# Fitting a minibinder to the acidic and aromatic face of a DUF4178 domain

The chemical problem at this site was its mixture of surfaces. The target, a DUF4178 domain-containing protein from Nonomuraea, presented carboxylates beside tryptophans and aliphatic side chains on its strands, with an acidic loop nearby. Burying a carboxylate costs it its water, so a binder has to balance covering nonpolar surface against satisfying charge.

Target sequence: MAAPVIAPGHAGTDYTDPRTIQVGDRIDVQGSPARVLGAMHVSWQGTQWIEYLLRDGSRRLQWLSVEVLDGDPPHLEVLLWTDVPTQGMVPAKSMLIMEGVEFFPIERGTAAFRSEGDTGNPDRGLLDFADYRASDGRLLSFERIQGRSWTACYAQPLPPGSISIVRRAT

Starting binder, 74 residues: MESLEKLAERLKRVYENAENSRKFRHAADYIFRHYGIRIDYDVDATAEEKRAALREAAEQLSEQTGYDFVSPLD

Computed backbone of the complex, before any changes:
């Protein structure tokens, strides 16, 4: 269940609406420090979401995505993405097997994006994506900035309250 | 968890706008997560095919919950 953005009256807490993250912020993700290097604002079929590029305390890079999901009340889906070595794999139109698990296609398309900060990507462009779900609910996503190789990631959903901003940029 | 009445209202909106793949997927994920009902559709399905698949899921939801999810789709 998604929680509403920051409840009124939380004096002295650092609970953060992840939609307020800015490039340059220092944040904690489930107690682990990270710096926000950049963001991609992605748009597809009238829906928008944000992907933040994080650098952790060991200087490893990881993406965090934030999307407002339909519902009453609406709620946030916050996902932390873990890279999967693809070794040249491309998305299949049908089911694919990853590490012995069957993943069934649920969505594919081409989205528009714009970048801010240090993402390693163009300022704007198109990205292709193909998403799959296992029977146990795990999400696998393939993404490619057009003209580049596919990358794949598993999603880890983060519960409400998983993110705090430790230090704002500026 | 979304109430049955609110879920029915949302599924009607998704049904009417089935060409929006993102909102369709979110509804399908919700139904699977909370009710164990899988909507069977091709990733390249037309809006018409998605509407048919959603109606089948609404029939199963109605049987499981006792709430009428099907009539609002007509």
């Amino acid at each position: 269940m998604a929680a509403p953005v920051i409840a009124p009256g939380h004096a002295g807490t650092d609970y953060t609406d992840p939609r307020t993250i800015q490039v340059g912020d220092r944040i904690d993700v489930q107690g682990s420090p990270a710096r926000v290097l950049g963001a991609m604002h992605v748009s597809w079929q009238g829906t928008q979401w944000i992907e933040y590029l994080l650098r952790d305390g060991s200087r490893r890079l990881q993406w965090l995505s934030v999307e407002v999901l339909d519902g009453d009340p609406p709620h946030l889906e916050v996902l932390l993405w873990t890279d999967v070595p693809t070794q040249g794999m491309v998305p299949a139109k049908s089911m694919l097997i990853m590490e012995g698990v069957e993943f069934f296609p649920i969505e594919r398309g081409t989205a528009a994006f714009r970048s801010e900060g240090d993402t390693g990507n163009p300022d704007r462009g198109l990205l292709d994506f193909a998403d799959y779900r296992a029977s146990d609910g795990r999400l696998l996503s393939f993404e490619r900035i057009q003209g580049r190789s596919w990358t794949a990631c598993y999603a880890q959903p983060l519960p409400p309250g998983s993110i705090s901003i430790v230090r704002r940029a500026t | 968890m979304e109430s049955l009445e609110k879920l029915a209202e949302r599924l009607k909106r998704v049904y009417e706008n089935a060409e929006n793949s993102r909102k369709f997927r979110h509804a399908a994920d919700y139904i699977f997560r909370h009710y164990g009902i899988r909507i069977d559709y091709d990733v390249d399905a037309t809006a018409e095919e998605k509407r048919a698949a959603l109606r089948e899921a609404a029939e199963q939801l109605s049987e499981q919950t006792g709430y009428d999810f099907v009539s609002p789709l007509d």

Every structure and verdict here came from computation, and no affinity was measured. Each mutant was built on the parent, meaning the best design at that point, and compared with it. All substitutions were in the binder.

## Helix 1 and positions away from the contact surface

If I had to sum up the prediction for Arg10→Phe + Gln60→Arg in a word, it'd be worse. The binder's Arg10 had rested against Asp70 and Gly71 in the target's acidic loop, while Gln60 in helix 3 had no lasting contact. The mutant could not be placed reliably on the target. Trading a cation for a hydrophobic ring beside an acidic loop was a plausible cause, though Arg60 may have contributed.

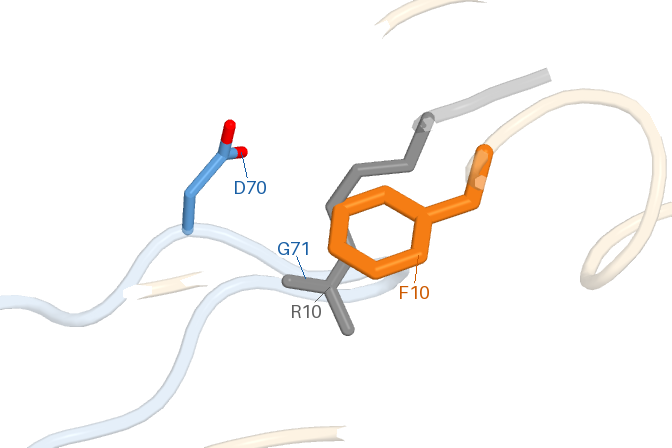
Arg10→Phe near target Asp70 and Gly71, with the old side chain gray, the new one orange and target residues blue. These views use one predicted model apiece and draw its polar contacts as dashes; the text goes by what most predictions agree on, which may be fewer bonds.

Swapping in Arg10→Phe + Ala53→Val gave a weaker predicted binder. Ala53 in helix 3 had made no regular contact with the target, and again no trustworthy complex emerged. The same result with a different partner pointed toward Phe10, without isolating it.

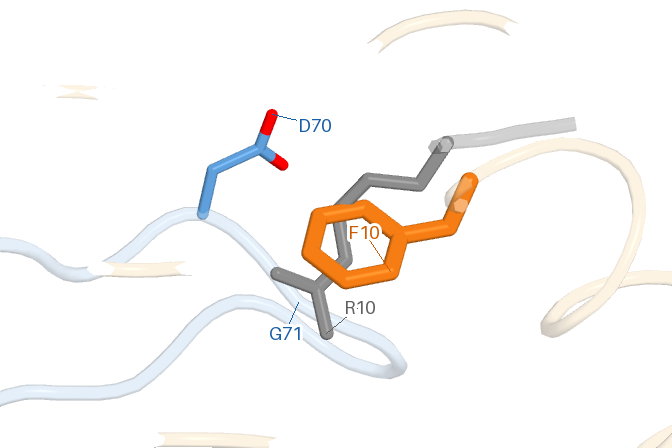
Arg10→Phe beside target Asp70 and Gly71.

Relative to the parent, Ala28→Leu + Ala53→Val seemed to strongly favor complex formation in the model. Neither position 28 in helix 2 nor position 53 touched the target consistently, before or after. The binder's Tyr41, already hydrogen-bonded to the backbone of target Ile106, now also leaned on that residue. Larger hydrophobic side chains may have firmed up the binder's own fold, but the contacts did little to explain so large a gain or apportion it. This pair became the parent.

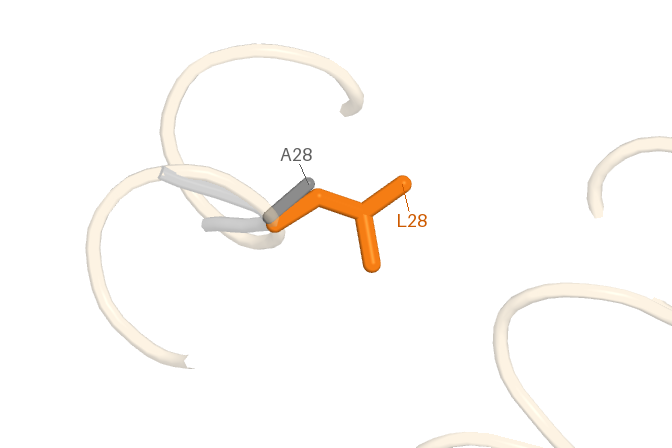
Ala28→Leu, with no target residue near enough to draw.

## Helix 2 and its flanking contacts

For Ser21→Lys + Asp40→His, the predicted classification was strongly affinity-reducing. Ser21, at the start of helix 2, had touched target Trp44 and hydrogen-bonded to Glu107 and, through backbone, to Gln45. Lys21 lay against Trp44 and Gln45 and kept the backbone bond, but lost the one to Glu107. In the binder's following loop, His40 reached target Phe104, where Asp40 had had no regular partner. Binder Arg33 also gained a salt bridge to target Glu77, and binder Arg38 a bond to the backbone of Ala134. These additions gave no clear reason for the drop.

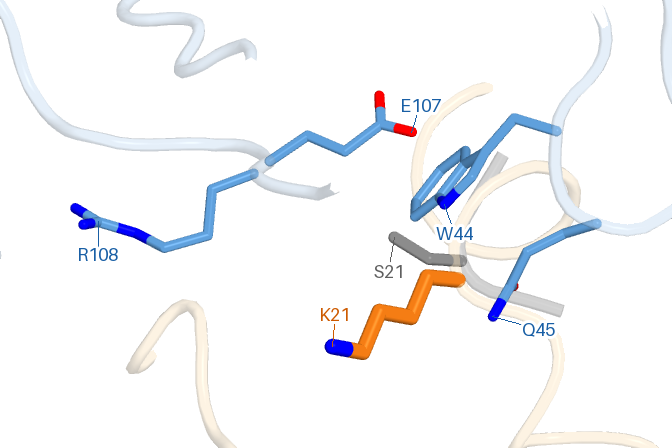
Ser21→Lys among target Trp44, Gln45, Glu107 and Arg108.

The predicted interaction between the target and the Leu4→Pro + Ser21→Lys variant was essentially unaffected. Position 4 in helix 1 stayed off the interface. Lys21 again touched target Trp44 and Gln45, now without either of the serine's hydrogen bonds. Binder Arg22 exchanged its backbone bond to target Glu107 for close contact, and binder Phe32 met target Arg133. Lys21 thus looked tolerable, casting suspicion on His40 or its pairing with lysine in the previous mutant. The parent stayed.

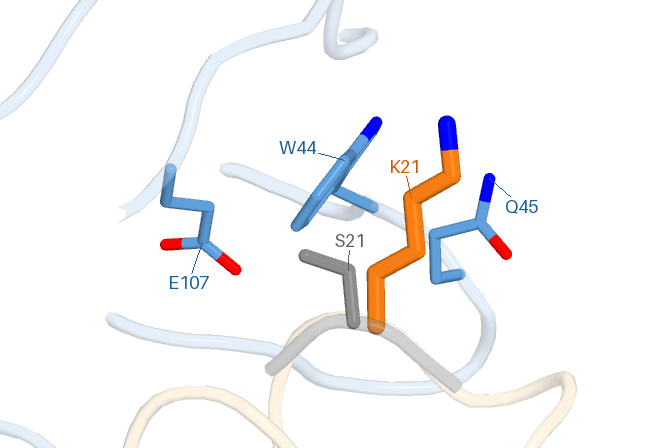
Ser21→Lys with target Trp44, Gln45 and Glu107.

In a word, the forecast for Arg10→Phe + Ser21→Lys was worse. Phe10 touched target Asp70 as the arginine had, but offered no complementary charge, and binder Glu2 lost its hold on target Gly71 and the Asp72 backbone. Lys21 retained only Trp44, while binder Arg22 gained contact with target Glu107. I inferred that phenylalanine loosened the grip on the acidic loop, since every mutant carrying it had declined.

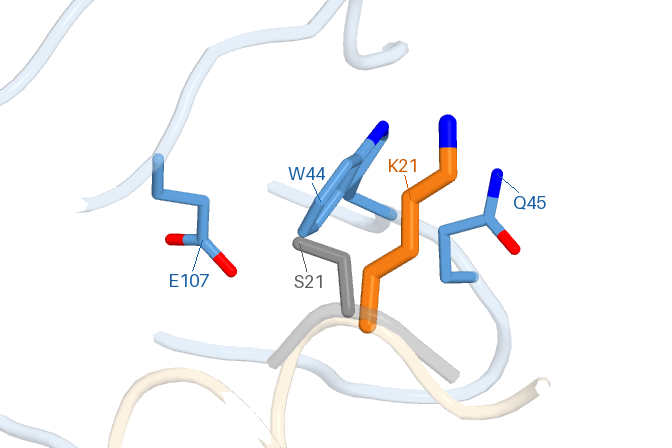
Ser21→Lys in another pairing, shown with target Trp44, Gln45 and Glu107.

With Arg10→Gln + Asp29→Leu swapped in, the binder ended up much weaker in the prediction. Gln10 merely grazed target Asp70 and Gly71. Asp29 in helix 2 had formed a salt bridge with target Arg133, and Leu29 kept the contact without the charge pairing. New links from binder Ser21, Arg33 and Arg38 to target Gln45, Glu77 and Ser135, respectively, did not compensate. Both substitutions removed a charge that complemented the target, so either could have been costly.

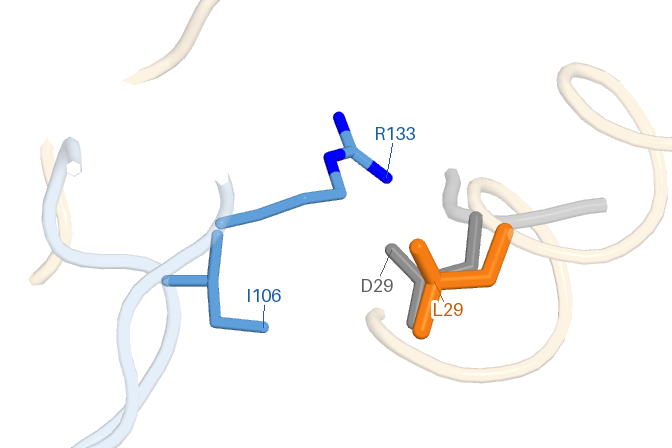
Asp29→Leu near target Ile106 and Arg133.

## The tryptophan patch and the acidic loop

Compared with the parent, Lys6→Arg + Arg22→Met was predicted to strongly disfavor complex formation. Arg22 in helix 2 had nestled against target Trp44, Thr47 and Trp49, formed salt bridges with Glu67 and Glu107, and made a backbone bond to Glu107. Lys6 in helix 1 had paired with target Asp72. The mutant had no dependable binding geometry. Arg6 preserved its charge, so I suspected methionine, which could cover aromatic surface but could not neutralize glutamates.

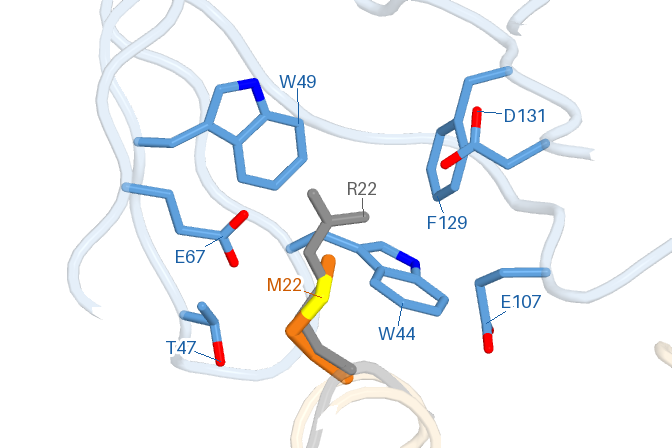
Arg22→Met among target Trp44, Thr47, Trp49, Glu67, Glu107, Phe129 and Asp131.

Leu11→Ile + Arg22→Lys was classed as strongly affinity-reducing by the calculation. Leu11 in helix 1 had lain outside the interface, and the mutant's placement was too uncertain to read contacts from. Positive charge at 22 may not have been enough. Arginine's flat guanidinium can lie against aromatic rings while donating hydrogen bonds in several directions, which lysine's shorter, amine-tipped chain does less well. An effect of Ile11 on the fold remained possible.

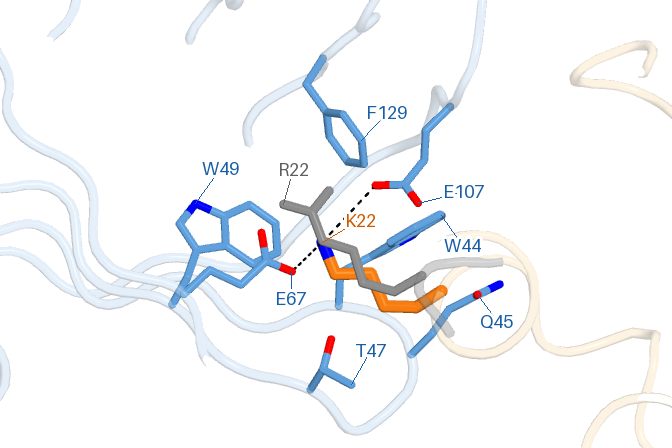
Arg22→Lys with target Trp44, Gln45, Thr47, Trp49, Glu67, Glu107 and Phe129.

The modelled interaction with the Arg22→Ser + Asp44→Glu variant suffered badly. Binder Asp44, in the loop after helix 2, had formed a salt bridge with target Lys93, and glutamate preserved that charge. Serine had neither the reach nor the charge of Arg22, making it the likelier reason that no convincing complex appeared.

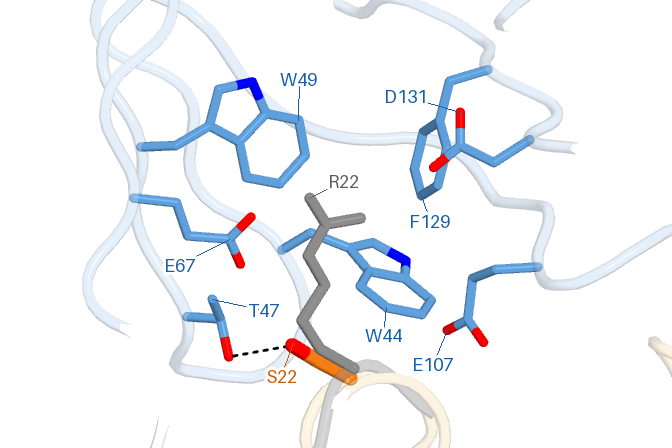
Arg22→Ser amid target Trp44, Thr47, Trp49, Glu67, Glu107, Phe129 and Asp131.

My short summary of Lys23→Leu + Asp42→Gly would be much worse, as computed. Leu23 in helix 2 still touched target Asp70 but gave up the lysine's salt bridge. Gly42 lost the aspartate's faint contact with target Lys93 and may have made the binder's loop floppier. Binder Arg13 picked up a salt bridge to Asp70 and Arg10 bonded to its backbone, but binder Glu9 came close to the like-charged target Asp72. Replacement contacts apparently did not restore the original fit.

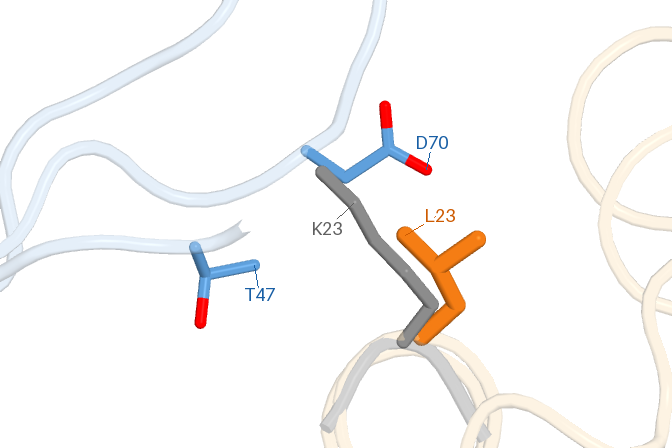
Lys23→Leu beside target Thr47 and Asp70.

Putting in Lys6→Glu + Arg22→Phe left a far weaker predicted binder, with no reliable placement. Glu6 reversed the charge that had paired with target Asp72. Phe22 offered a ring to the target's tryptophans but no charge for Glu67 or Glu107. Either could have accounted for the loss.

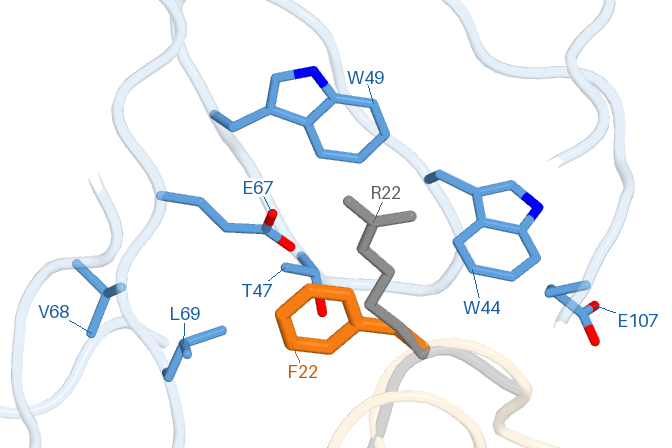
Arg22→Phe with target Trp44, Thr47, Trp49, Glu67, Val68, Leu69 and Glu107.

## Helix 2 and the binder loop along the strands

Relative to the parent, Ser21→Lys + Lys50→Arg appeared to favor the modelled complex. Lys21 lay against target Trp44 and Gln45 and kept the backbone bond to Gln45. The serine's bond to target Glu107 disappeared, as did the backbone bond from binder Arg22 to that residue. Position 50 in helix 3 remained away from the target. Lysine's long chain may have covered more surface, but its mixed results meant the gain could belong to Arg50 or the combination. Both were carried forward as the new parent.

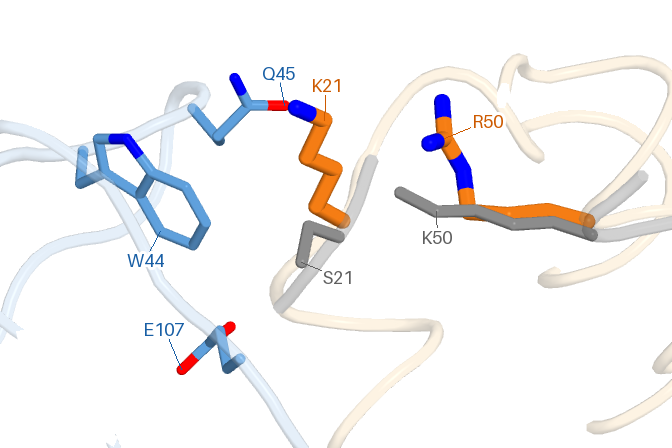
Ser21→Lys + Lys50→Arg, with target Trp44, Gln45 and Glu107.

The computed class for Arg22→Lys + Val43→Ile was sharply affinity-reducing. Val43 in the binder's loop had fitted against target Pro105, Ile106, Glu107 and Arg108, and the mutant gave no credible arrangement. Isoleucine may have crowded that spot, but a repeat decline with Lys22 and a different partner strengthened the case for arginine.

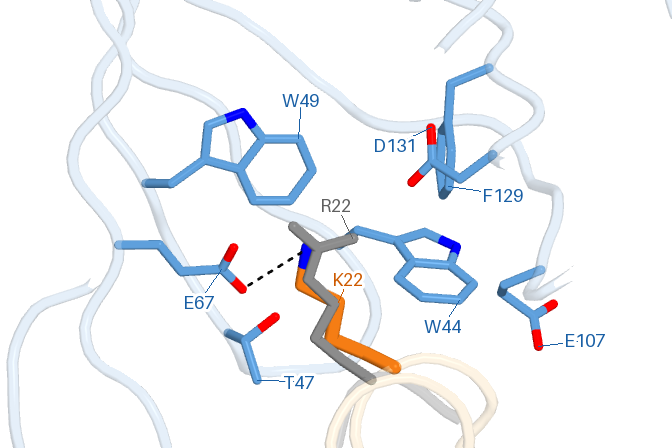
Arg22→Lys among target Trp44, Thr47, Trp49, Glu67, Glu107, Phe129 and Asp131.

The target's predicted interaction with the Asp29→Phe + Arg38→Phe variant suffered heavily. Asp29 had paired with target Arg133, and Arg38 in the binder's loop had rested on target Phe104. With both rings present, the complex could not be modelled with confidence. As with Leu29, losing the carboxylate was a plausible cost, although Phe38 could have shared the blame.

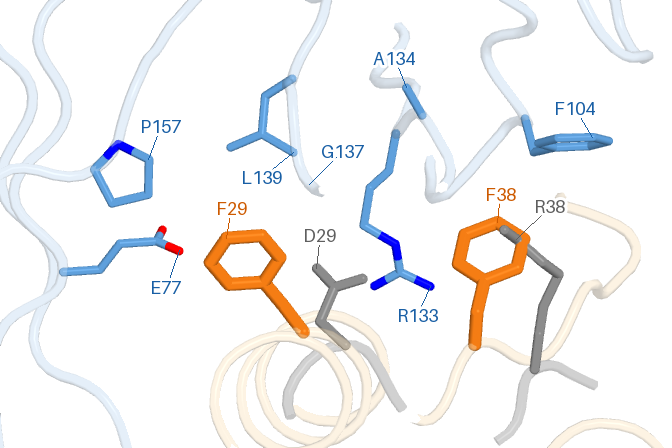
Arg38→Phe + Asp29→Phe near target Glu77, Phe104, Arg133, Ala134, Leu139 and Pro157.

Summed up briefly, Glu2→Tyr + Arg22→Tyr was predicted to be far worse. Tyr22 touched target Trp44, Gln45 and Thr47 and hydrogen-bonded to Glu67 and the Val68 backbone, but lost Trp49 and the salt bridges. Tyr2, near the binder's N-terminus, spread over target Asp70, Gly71 and Asp72, its backbone partner shifting from Asp72 to Gly71. Meanwhile binder Lys6, Arg10 and Lys23 lost close contacts with that loop. Binder Lys21 gained a bond to the backbone of target Arg108, and binder Asp44 a salt bridge to target Lys93, but neutral hydrogen bonds seemed a poor exchange for Arg22's charge pairing.

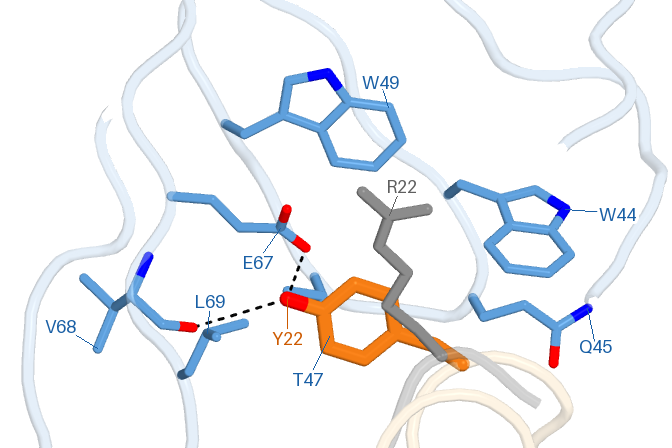
Arg22→Tyr with target Trp44, Gln45, Thr47, Trp49, Glu67, Val68 and Leu69.

## The whole interface

The best design carried Ser21→Lys + Ala28→Leu + Lys50→Arg + Ala53→Val. It was predicted to bind far better than the start, with a confidently modelled interface.

Final binder: MESLEKLAERLKRVYENAENKRKFRHALDYIFRHYGIRIDYDVDATAEERRAVLREAAEQLSEQTGYDFVSPLD

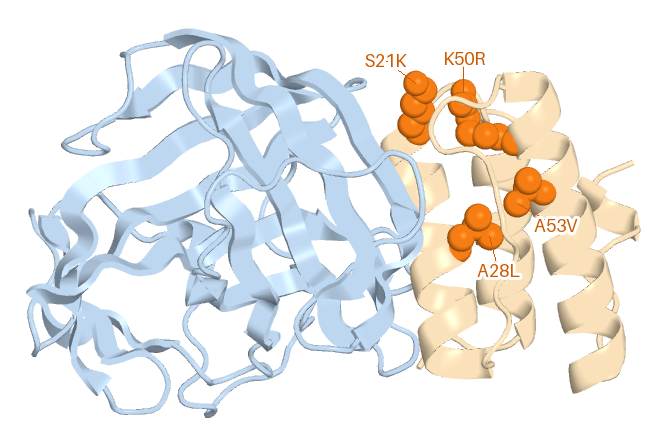
The final complex, with the target pale blue, the binder pale orange and side chains that differ from the start as orange spheres.

The predictions favored a cationic helix 2 centered on Arg22, lying against target Trp44, Thr47 and Trp49 and pairing with Glu67 and Glu107. Every mutant replacing it, even with lysine, fell steeply, though each carried a second substitution. Binder Arg25 paired with target Glu107 and Asp131, and His26 met Glu67 and Leu69, but neither was varied.

Around that center, the models preferred complementary charges: binder Lys6, Arg10 and Lys23 toward the target's Asp70 and Asp72, and binder Asp29 toward target Arg133. Binder Tyr41 and Val43 covered the strand around target Ile106, and position 21 accepted serine or lysine depending on context. Leu28 with Val53 gave the largest predicted gain, possibly by supporting the fold. The predictions argued against trading the complementary charges for hydrophobic or neutral side chains, even where new contacts appeared.